# A nanobody against a polyketide cyclase / dehydrase and lipid transport protein

Target, a polyketide cyclase / dehydrase and lipid transport protein or one domain of it: MHLPCVPRRLYCPCVPHLRPPADELEVTIRCQADPGLSVRLHSRHFPDEYGVGFSVEARADGLRAELPGVAVWVWDDAWLPDFIAQLAADHQGWTEERRWQTNHLAVRAVFHSRGHVALTWHLRPWVSRSDTWRASITTWLDAGQQMSRLAADLREFLPKP

Starting nanobody (VHH): EVQLVESGGGVVQPGGSLRLSCAASGFILDIEPSYWYRQAAGIERELIASITSNGKTHYVDSVKGRFTISRDNSENTMYLQMNSLRAEDTGLYYCASYIQDADTPPLELKKYWGQGTLVTVSS

Predicted complex (target, then binder):
Amino acid sequence: MHLPCVPRRLYCPCVPHLRPPADELEVTIRCQADPGLSVRLHSRHFPDEYGVGFSVEARADGLRAELPGVAVWVWDDAWLPDFIAQLAADHQGWTEERRWQTNHLAVRAVFHSRGHVALTWHLRPWVSRSDTWRASITTWLDAGQQMSRLAADLREFLPKP
Amino acid sequence: EVQLVESGGGVVQPGGSLRLSCAASGFILDIEPSYWYRQAAGIERELIASITSNGKTHYVDSVKGRFTISRDNSENTMYLQMNSLRAEDTGLYYCASYIQDADTPPLELKKYWGQGTLVTVSS
């Protein structure tokens, strides 16, 4: 059994992370039963008025991966918080994999029985090269409430211009 | 070293057409996103069109329907096709792109600018 992630309102169980300036804001999804398993979006910056840049850290036993140059752009097909909000609204479930991606980060979502959503975070430092690393990590959230909290925290982290 | 170079500017009558090019050179690993900006005399530089690596485009209202942005990834070149030109389209046109090159640390966002190409629409 995996536990829901605790984005902005509750920091990881041992460390509250409240962001004093906007550039210190972060969102962490951490497994409470396995504190070494987490995904963290942090180091937000604004390359221009049309995009938000940030770092993504993925951690698990034997894995630590960091992508410092992830970006979402106002002209992308879907804004990440909107994608997560749509998943949360479908709290009764769906049958196929739903996907969101940008240059270095992709999120794949599968709804499982008993109201659990598996979000798999794919990190890829190079889009067009095959001679590099890729990493993925899966975080499990309760459908509805925890997915809605994640969407709200991501909307604060990634505000639409 | 990565460079963006615009070309295709010139003098044209109202109602005419021009095609601008923006060629990227250097050791380029990836390009995303790409922009055209315009600067009229005495006015701040304004975004007019953008294109993502997936081909998604956006235009400001004043050029929508008249201008088309496109990209040829095999030549690392971006284009702006400008049709039905008006006097108010006169200005200096800049391309800009976020480019990953072989010399920049991986995954850092670095924006490159061209030098500008002048478009004059007059009768």

Residues are numbered sequentially along each chain, not by an antibody scheme. All structures and binding outcomes were computed predictions, not measurements.

The site combined target strand residues, including Ala71 and Trp73, with several loops. The binder's CDR1 reached from target Trp126 and Ser128 across to Trp73 and Asp48. CDR2 faced target Trp75 and Asp77, while CDR3 spanned target Pro47, Pro68, His104 and Trp126.

## CDR1 at target Trp126 and Trp73

Design 1 made Leu29Tyr. The binder's leucine had rested on target Trp126, its backbone hydrogen-bonded to Ser128. Against the starting design, the mutation was predicted to come out about level, and it was not kept. Tyrosine preserved those contacts and reached target Arg129, while binder Asp30 bonded to Ser128. Extra bulk here apparently offered little.

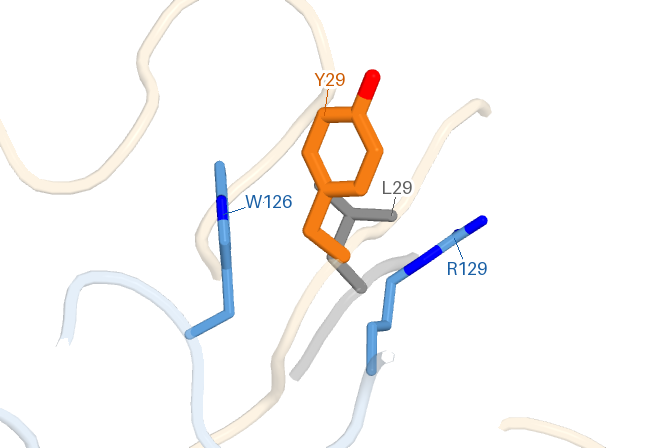
Leu29Tyr beside target Trp126 and Arg129, with the old side chain gray, the new one orange and target residues blue. Here and below, any dashes link polar atoms that lie close in one sampled model; the discussion ignores those that don't recur across predictions.

Design 2 replaced the same leucine on target Trp126 with aspartate. Leu29Asp yielded a binder predicted to grip more firmly, and it became the working design. Asp29 lay against target Trp126 and Val127 and hydrogen-bonded to the backbone of Val127, Ser128 and Arg129. Binder Gln100 and Ala102 also gained bonds to that loop. A short carboxylate readily accepts hydrogen bonds from backbone amides, which probably explained the gain.

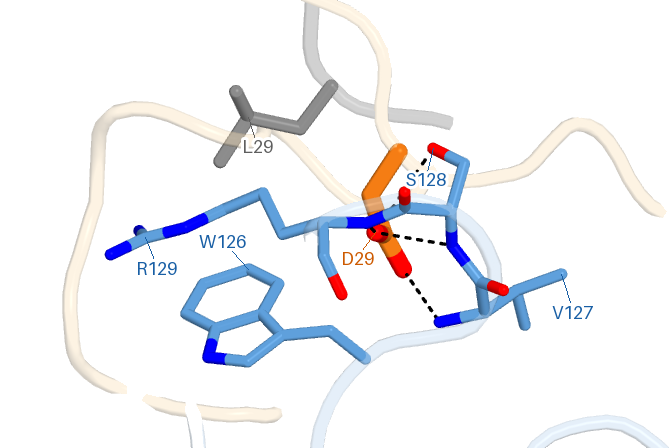
Leu29Asp beside target Trp126, Val127, Ser128 and Arg129.

Design 3 made Pro33Val, where proline had sat against target Trp73. The bottom line was improved predicted binding, and valine was carried forward. It touched the same tryptophan, but binder Asp30 and Ser53 gained hydrogen bonds to target Asn103, and binder Glu32 to target His104. Removing proline's backbone constraint may have let CDR1 settle more favorably.

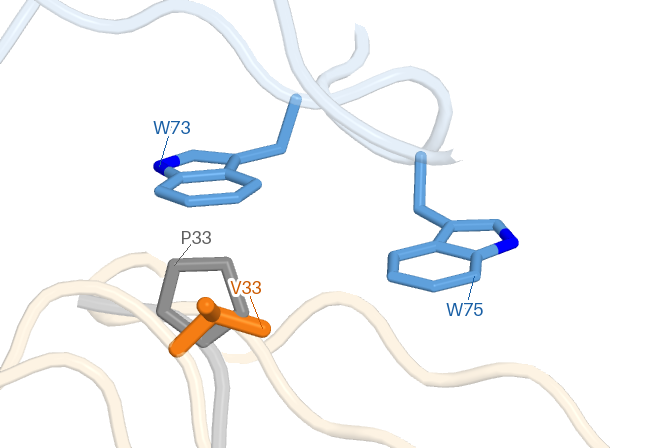
Pro33Val beside target Trp73 and Trp75.

## Across the binding loops

Design 4 combined Asp30Ser, Lys56Ser and Tyr98His. Asp30 had contacted target Asn103 and Val127, Lys56 had formed a salt bridge with target Asp77, and Tyr98 had lain against target Pro47, Asp48 and Trp73. The set was predicted to outperform the working design and replaced it. Ser30 still touched target Val127, Ser56 met target Asp76 and bonded to the Asp77 backbone, and His98 kept tyrosine's neighbors while bonding to target Asp48. The small serines may have eased the fit, though this design could not apportion credit.

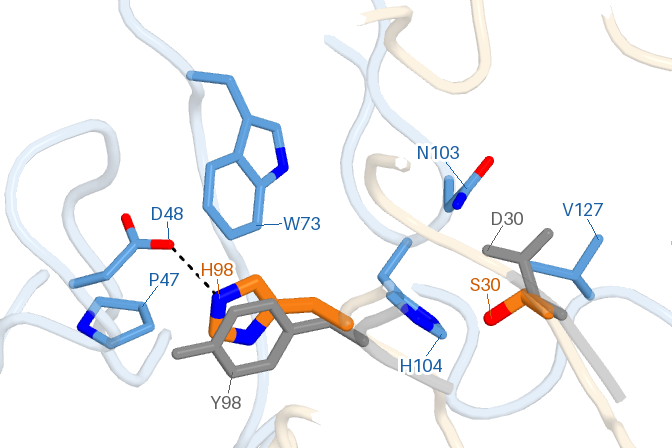
Tyr98His and Asp30Ser with target Pro47, Asp48, Trp73, Asn103, His104 and Val127.

Design 5 combined Asp29Leu, His58Phe and Pro106Trp. Asp29 had held the target's Trp126 loop, His58 had leaned on target Trp75, and Pro106 on target Pro125 and Trp126. The resulting binder was predicted to grip less firmly and was set aside. Leu29 made no lasting contact, Phe58 stayed on target Trp75, and Trp106 lay instead by target His42 and Ser43. Loosening the Trp126 loop from both CDR1 and CDR3 was a plausible cause.

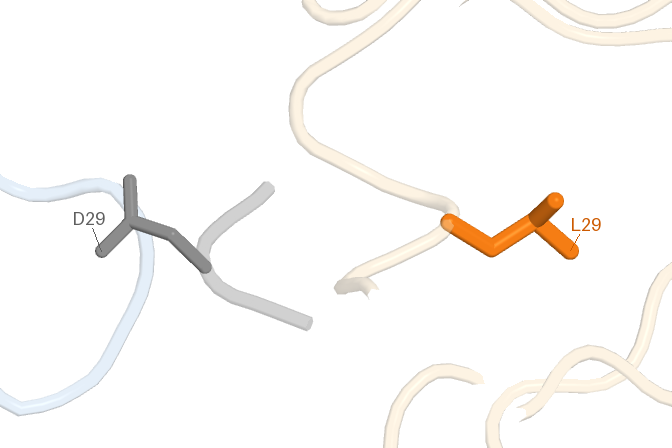
Asp29Leu, with the old binder laid onto the new pose and no target residue near enough to draw.

Design 6 made Ile31Met, Glu32Arg and Ser56Thr. Ile31 had grazed target Asn103, Glu32 had hydrogen-bonded to target Trp73, Asn103 and His104, and Ser56 had met target Asp76 and Asp77. The bottom line was much poorer predicted binding, so none was kept. Met31 found no stable partner, Arg32 bonded instead to target Thr102 and the Ala71 backbone, and Thr56 moved to target Trp75. Reversing the charge at position 32 may have disrupted a useful polar network, but that mutation was not tested alone.

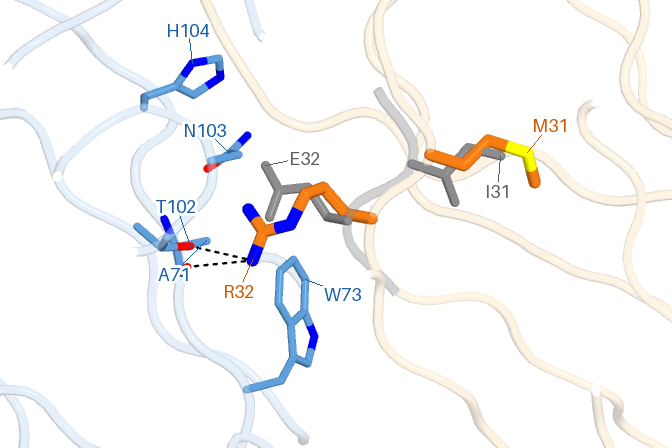
Glu32Arg and Ile31Met with target Ala71, Trp73, Thr102, Asn103 and His104.

Design 7 paired His58Ile with Leu109Met. His58 had rested on target Trp75, and Leu109 had only brushed target Ala71 and Trp73. The pair was predicted to underperform the working design and was dropped. Met109 settled on target Trp73. Binder Ile58, Thr52 and Ser56 all touched target Trp75, but the binder's framework Leu47 lost it. The rearranged packing may have suited that ring less well.

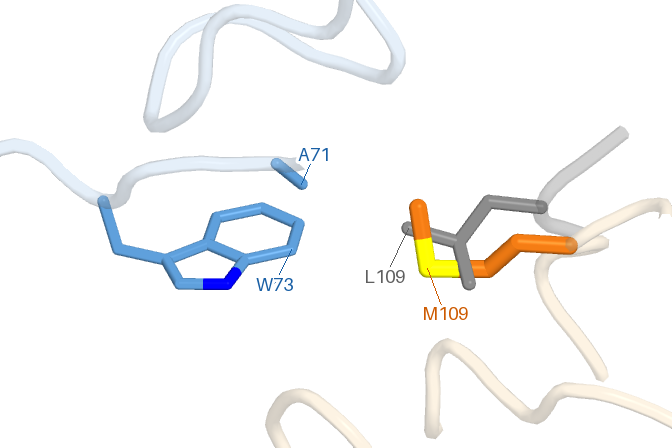
Leu109Met beside target Ala71 and Trp73.

Design 8 made Asp29Tyr, replacing the side chain bonded to the backbone of target Val127 and Ser128. It yielded a binder predicted to hold less firmly, so aspartate stayed. Tyrosine retained only the packing against target Trp126, suggesting that an aromatic contact could not replace those hydrogen bonds.

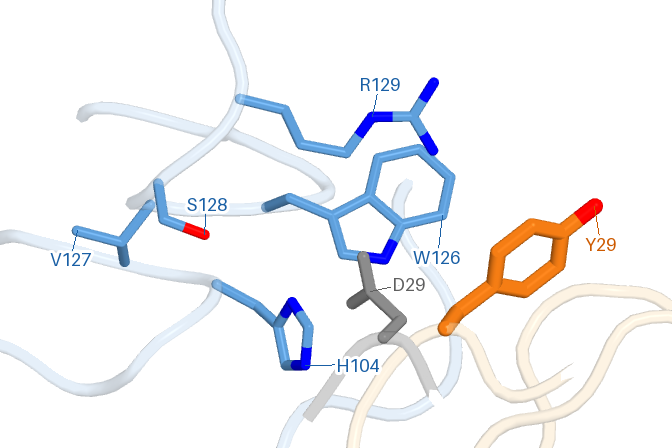
Asp29Tyr with target His104, Trp126, Val127, Ser128 and Arg129.

## CDR2 and CDR3 at the target's acidic loops

Design 9 made Asn54Arg, where asparagine had hydrogen-bonded to target Asp76. On balance, predicted binding was essentially unaffected, and the working design stood. Arginine only skimmed target Gln101 and formed no salt bridge, while binder Thr52 and Ser56 lost their packing against target Asp76. The contacts did not explain why these losses were tolerated.

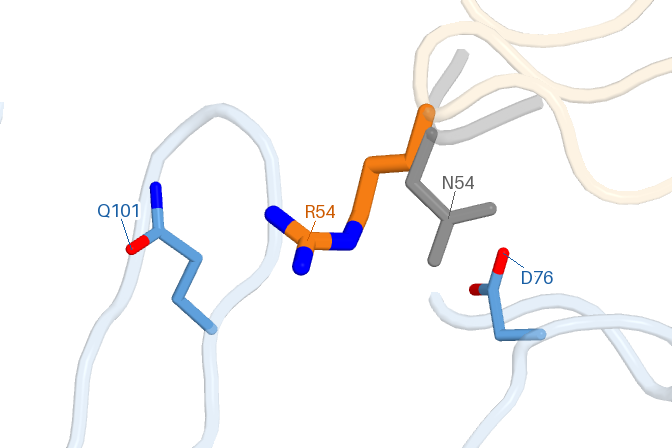
Asn54Arg beside target Asp76 and Gln101.

Design 10 combined Ser50Leu, Ser56Lys and Gln100Val. Ser50 had touched target Trp75, Ser56 had met target Asp76 and Asp77, and Gln100 had bonded to target His104 and the Pro125 backbone while touching Trp126. The set was predicted to fall far short of the working design and was discarded. The binder shifted: Leu50 stayed on target Trp75 and Lys56 paired with target Asp77, but Val100 scarcely reached target Gly69, and binder Asp29 lost bonds to target Val127 and Ser128. Added bulk in CDR2, the lost glutamine bonds or both could have displaced it.

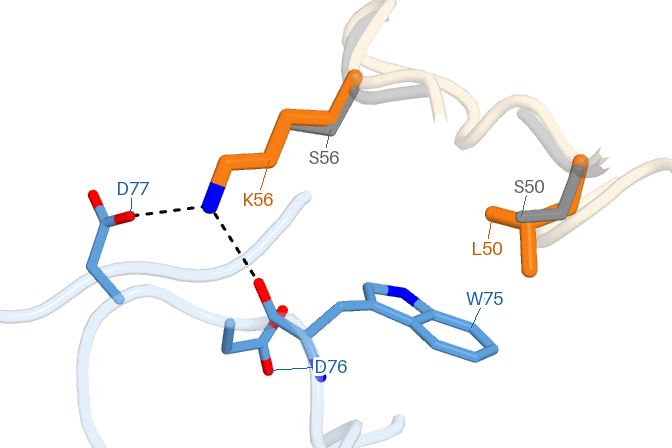
Ser56Lys and Ser50Leu with target Trp75, Asp76 and Asp77, the old binder laid onto the new pose.

Design 11 paired His98Tyr with Lys110Tyr. His98 had contacted target Pro47, Asp48 and Trp73, whereas Lys110 had no persistent target partner. The pair yielded a binder predicted to grip more firmly, and both mutations entered the working design. Tyr98 kept histidine's contacts and regained a hydrogen bond to the target's Pro47 backbone, probably through its longer reach. Binder Ile31 and Ser56 also gained bonds, to target Asn103 and Asp76 respectively. Tyr110 made no steady contact, but an indirect contribution could not be excluded.

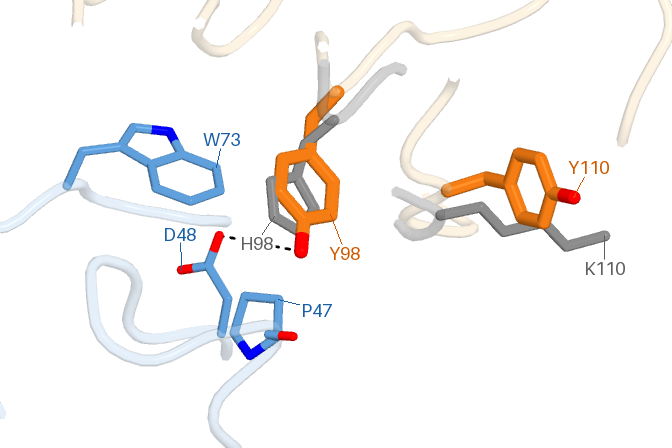
His98Tyr and Lys110Tyr with target Pro47, Asp48 and Trp73.

## CDR1 around target Val127

Design 12 made Ser30Glu, where serine had sat against target Val127. The bottom line was far poorer predicted binding, and serine stayed. In a shifted pose, Glu30 lay on target Trp126. Binder Asp29 gained a salt bridge to target Arg129 but lost its hold on Trp126 and Val127. The longer, charged side chain seemed incompatible with the earlier seating of CDR1.

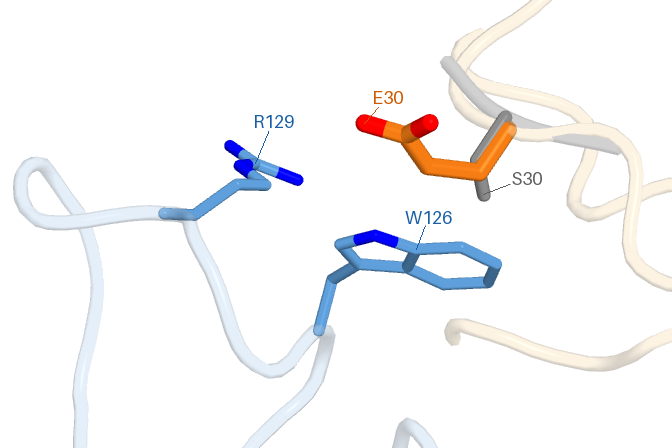
Ser30Glu with target Trp126 and Arg129, the old binder laid onto the new pose.

Design 13 paired Ser30Gln with Tyr35Lys. Ser30 had touched target Val127, and Tyr35 had bonded to target Asp48 and rested on Tyr50. The pair was predicted to underperform the working design by a wide margin and was dropped. No reliable pose emerged, so new contacts could not be read and neither mutation could be singled out.

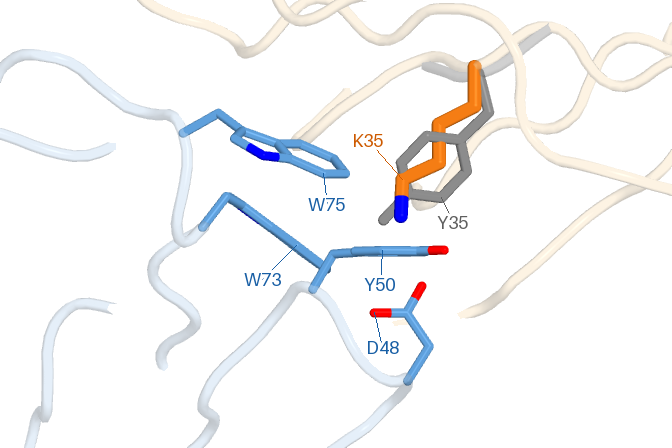
Tyr35Lys with target Asp48, Tyr50, Trp73 and Trp75, the variant laid onto the earlier design's pose.

Design 14 made Asp29Leu alone, at the aspartate that had contacted target Trp126 through Arg129. It yielded a binder predicted to grip far less firmly and was not kept. Leu29 had no lasting contact, and binder Ser30 came away from target Val127. Leucine's side chain cannot hydrogen-bond, which supported reading the carboxylate as an anchor.

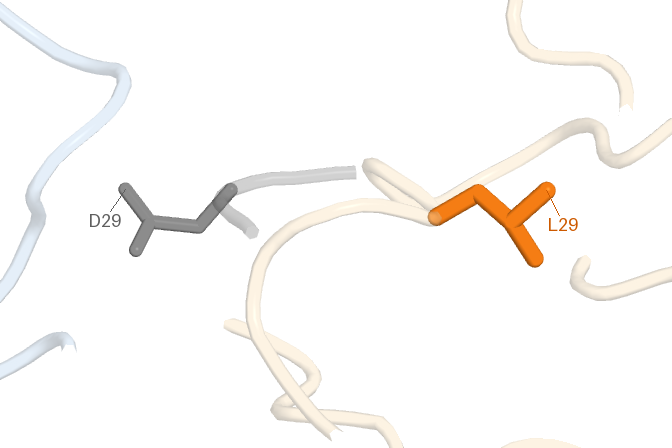
Asp29Leu, with the old binder overlaid on the new pose and no target residue within drawing range.

Design 15 made Ser30Asp, restoring the starting residue in place of the serine on target Val127. The net result was poorer predicted binding, so serine remained. Asp30 still touched Val127 and added hydrogen bonds to target Asn103 and His104, but binder Ile31 lost its backbone bond to Asn103, and binder Asn54 lost contacts with target Asp76 and Gln101. The new bonds may not have repaid those losses and the cost of partly burying a charge.

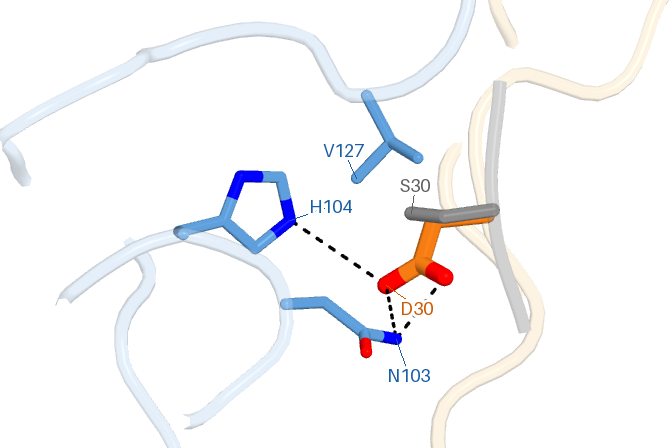
Ser30Asp with target Asn103, His104 and Val127, the old binder laid onto the new pose.

## CDR3 near target His104

Design 16 made Gln100Glu, where glutamine had lain against target Trp126. It was predicted to roughly match the working design, which stayed unchanged. Glu100 touched and hydrogen-bonded to target His104, while binder Asp29 lost its bond to the target's Arg129 backbone. Gain and loss may have cancelled.

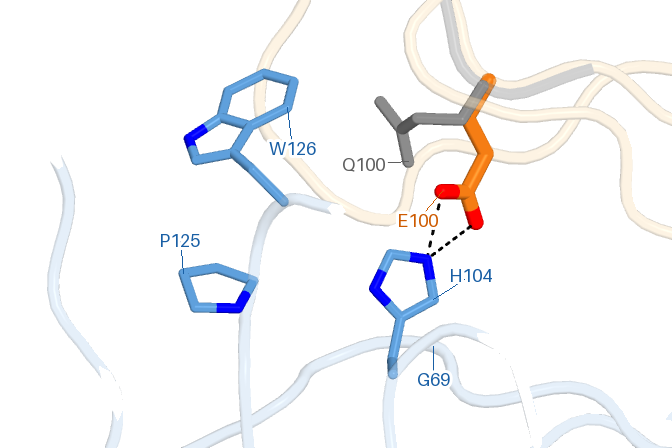
Gln100Glu with target Gly69, His104, Pro125 and Trp126.

## The whole interface

Design 11 was the best overall, differing from the start by Leu29Asp, Asp30Ser, Pro33Val, Lys56Ser and Lys110Tyr. It was predicted to bind far better than the starting nanobody, with a confidently modelled interface.

Final sequence: EVQLVESGGGVVQPGGSLRLSCAASGFIDSIEVSYWYRQAAGIERELIASITSNGSTHYVDSVKGRFTISRDNSENTMYLQMNSLRAEDTGLYYCASYIQDADTPPLELYKYWGQGTLVTVSS

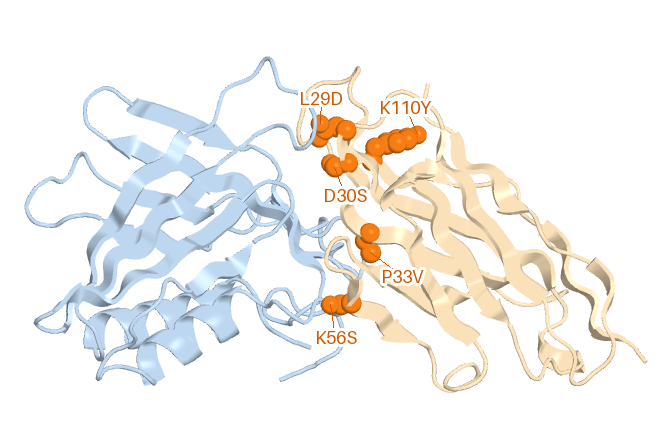
The final complex, with the target pale blue, the binder pale orange and side chains that differ from the start as orange spheres.

The predictions most clearly favored three features of the binder's CDR1: aspartate at 29 to bond with the backbone of target Val127 through Arg129, a small neutral serine at 30 against target Val127, and valine over proline at 33 against target Trp73.

Support elsewhere came from combined mutations and was less certain. The favored binders had Glu32 bonding to target Asn103 and His104, Tyr35 and Tyr98 bonding to target Asp48, and Pro106 on target Trp126. They also placed Ser50 and His58 on target Trp75, and a small Ser56 beside target Asp76 and Asp77. Arginine at binder position 54 and glutamate at 100 were tolerated without benefit.

The predictions disfavored leucine or tyrosine in place of binder Asp29, acidic residues at 30, and the sets that put positive charge at 32 or 35. Overall, they favored short polar side chains fitted closely to the target's loops, and new salt bridges did not rescue designs that loosened Asp29's hold.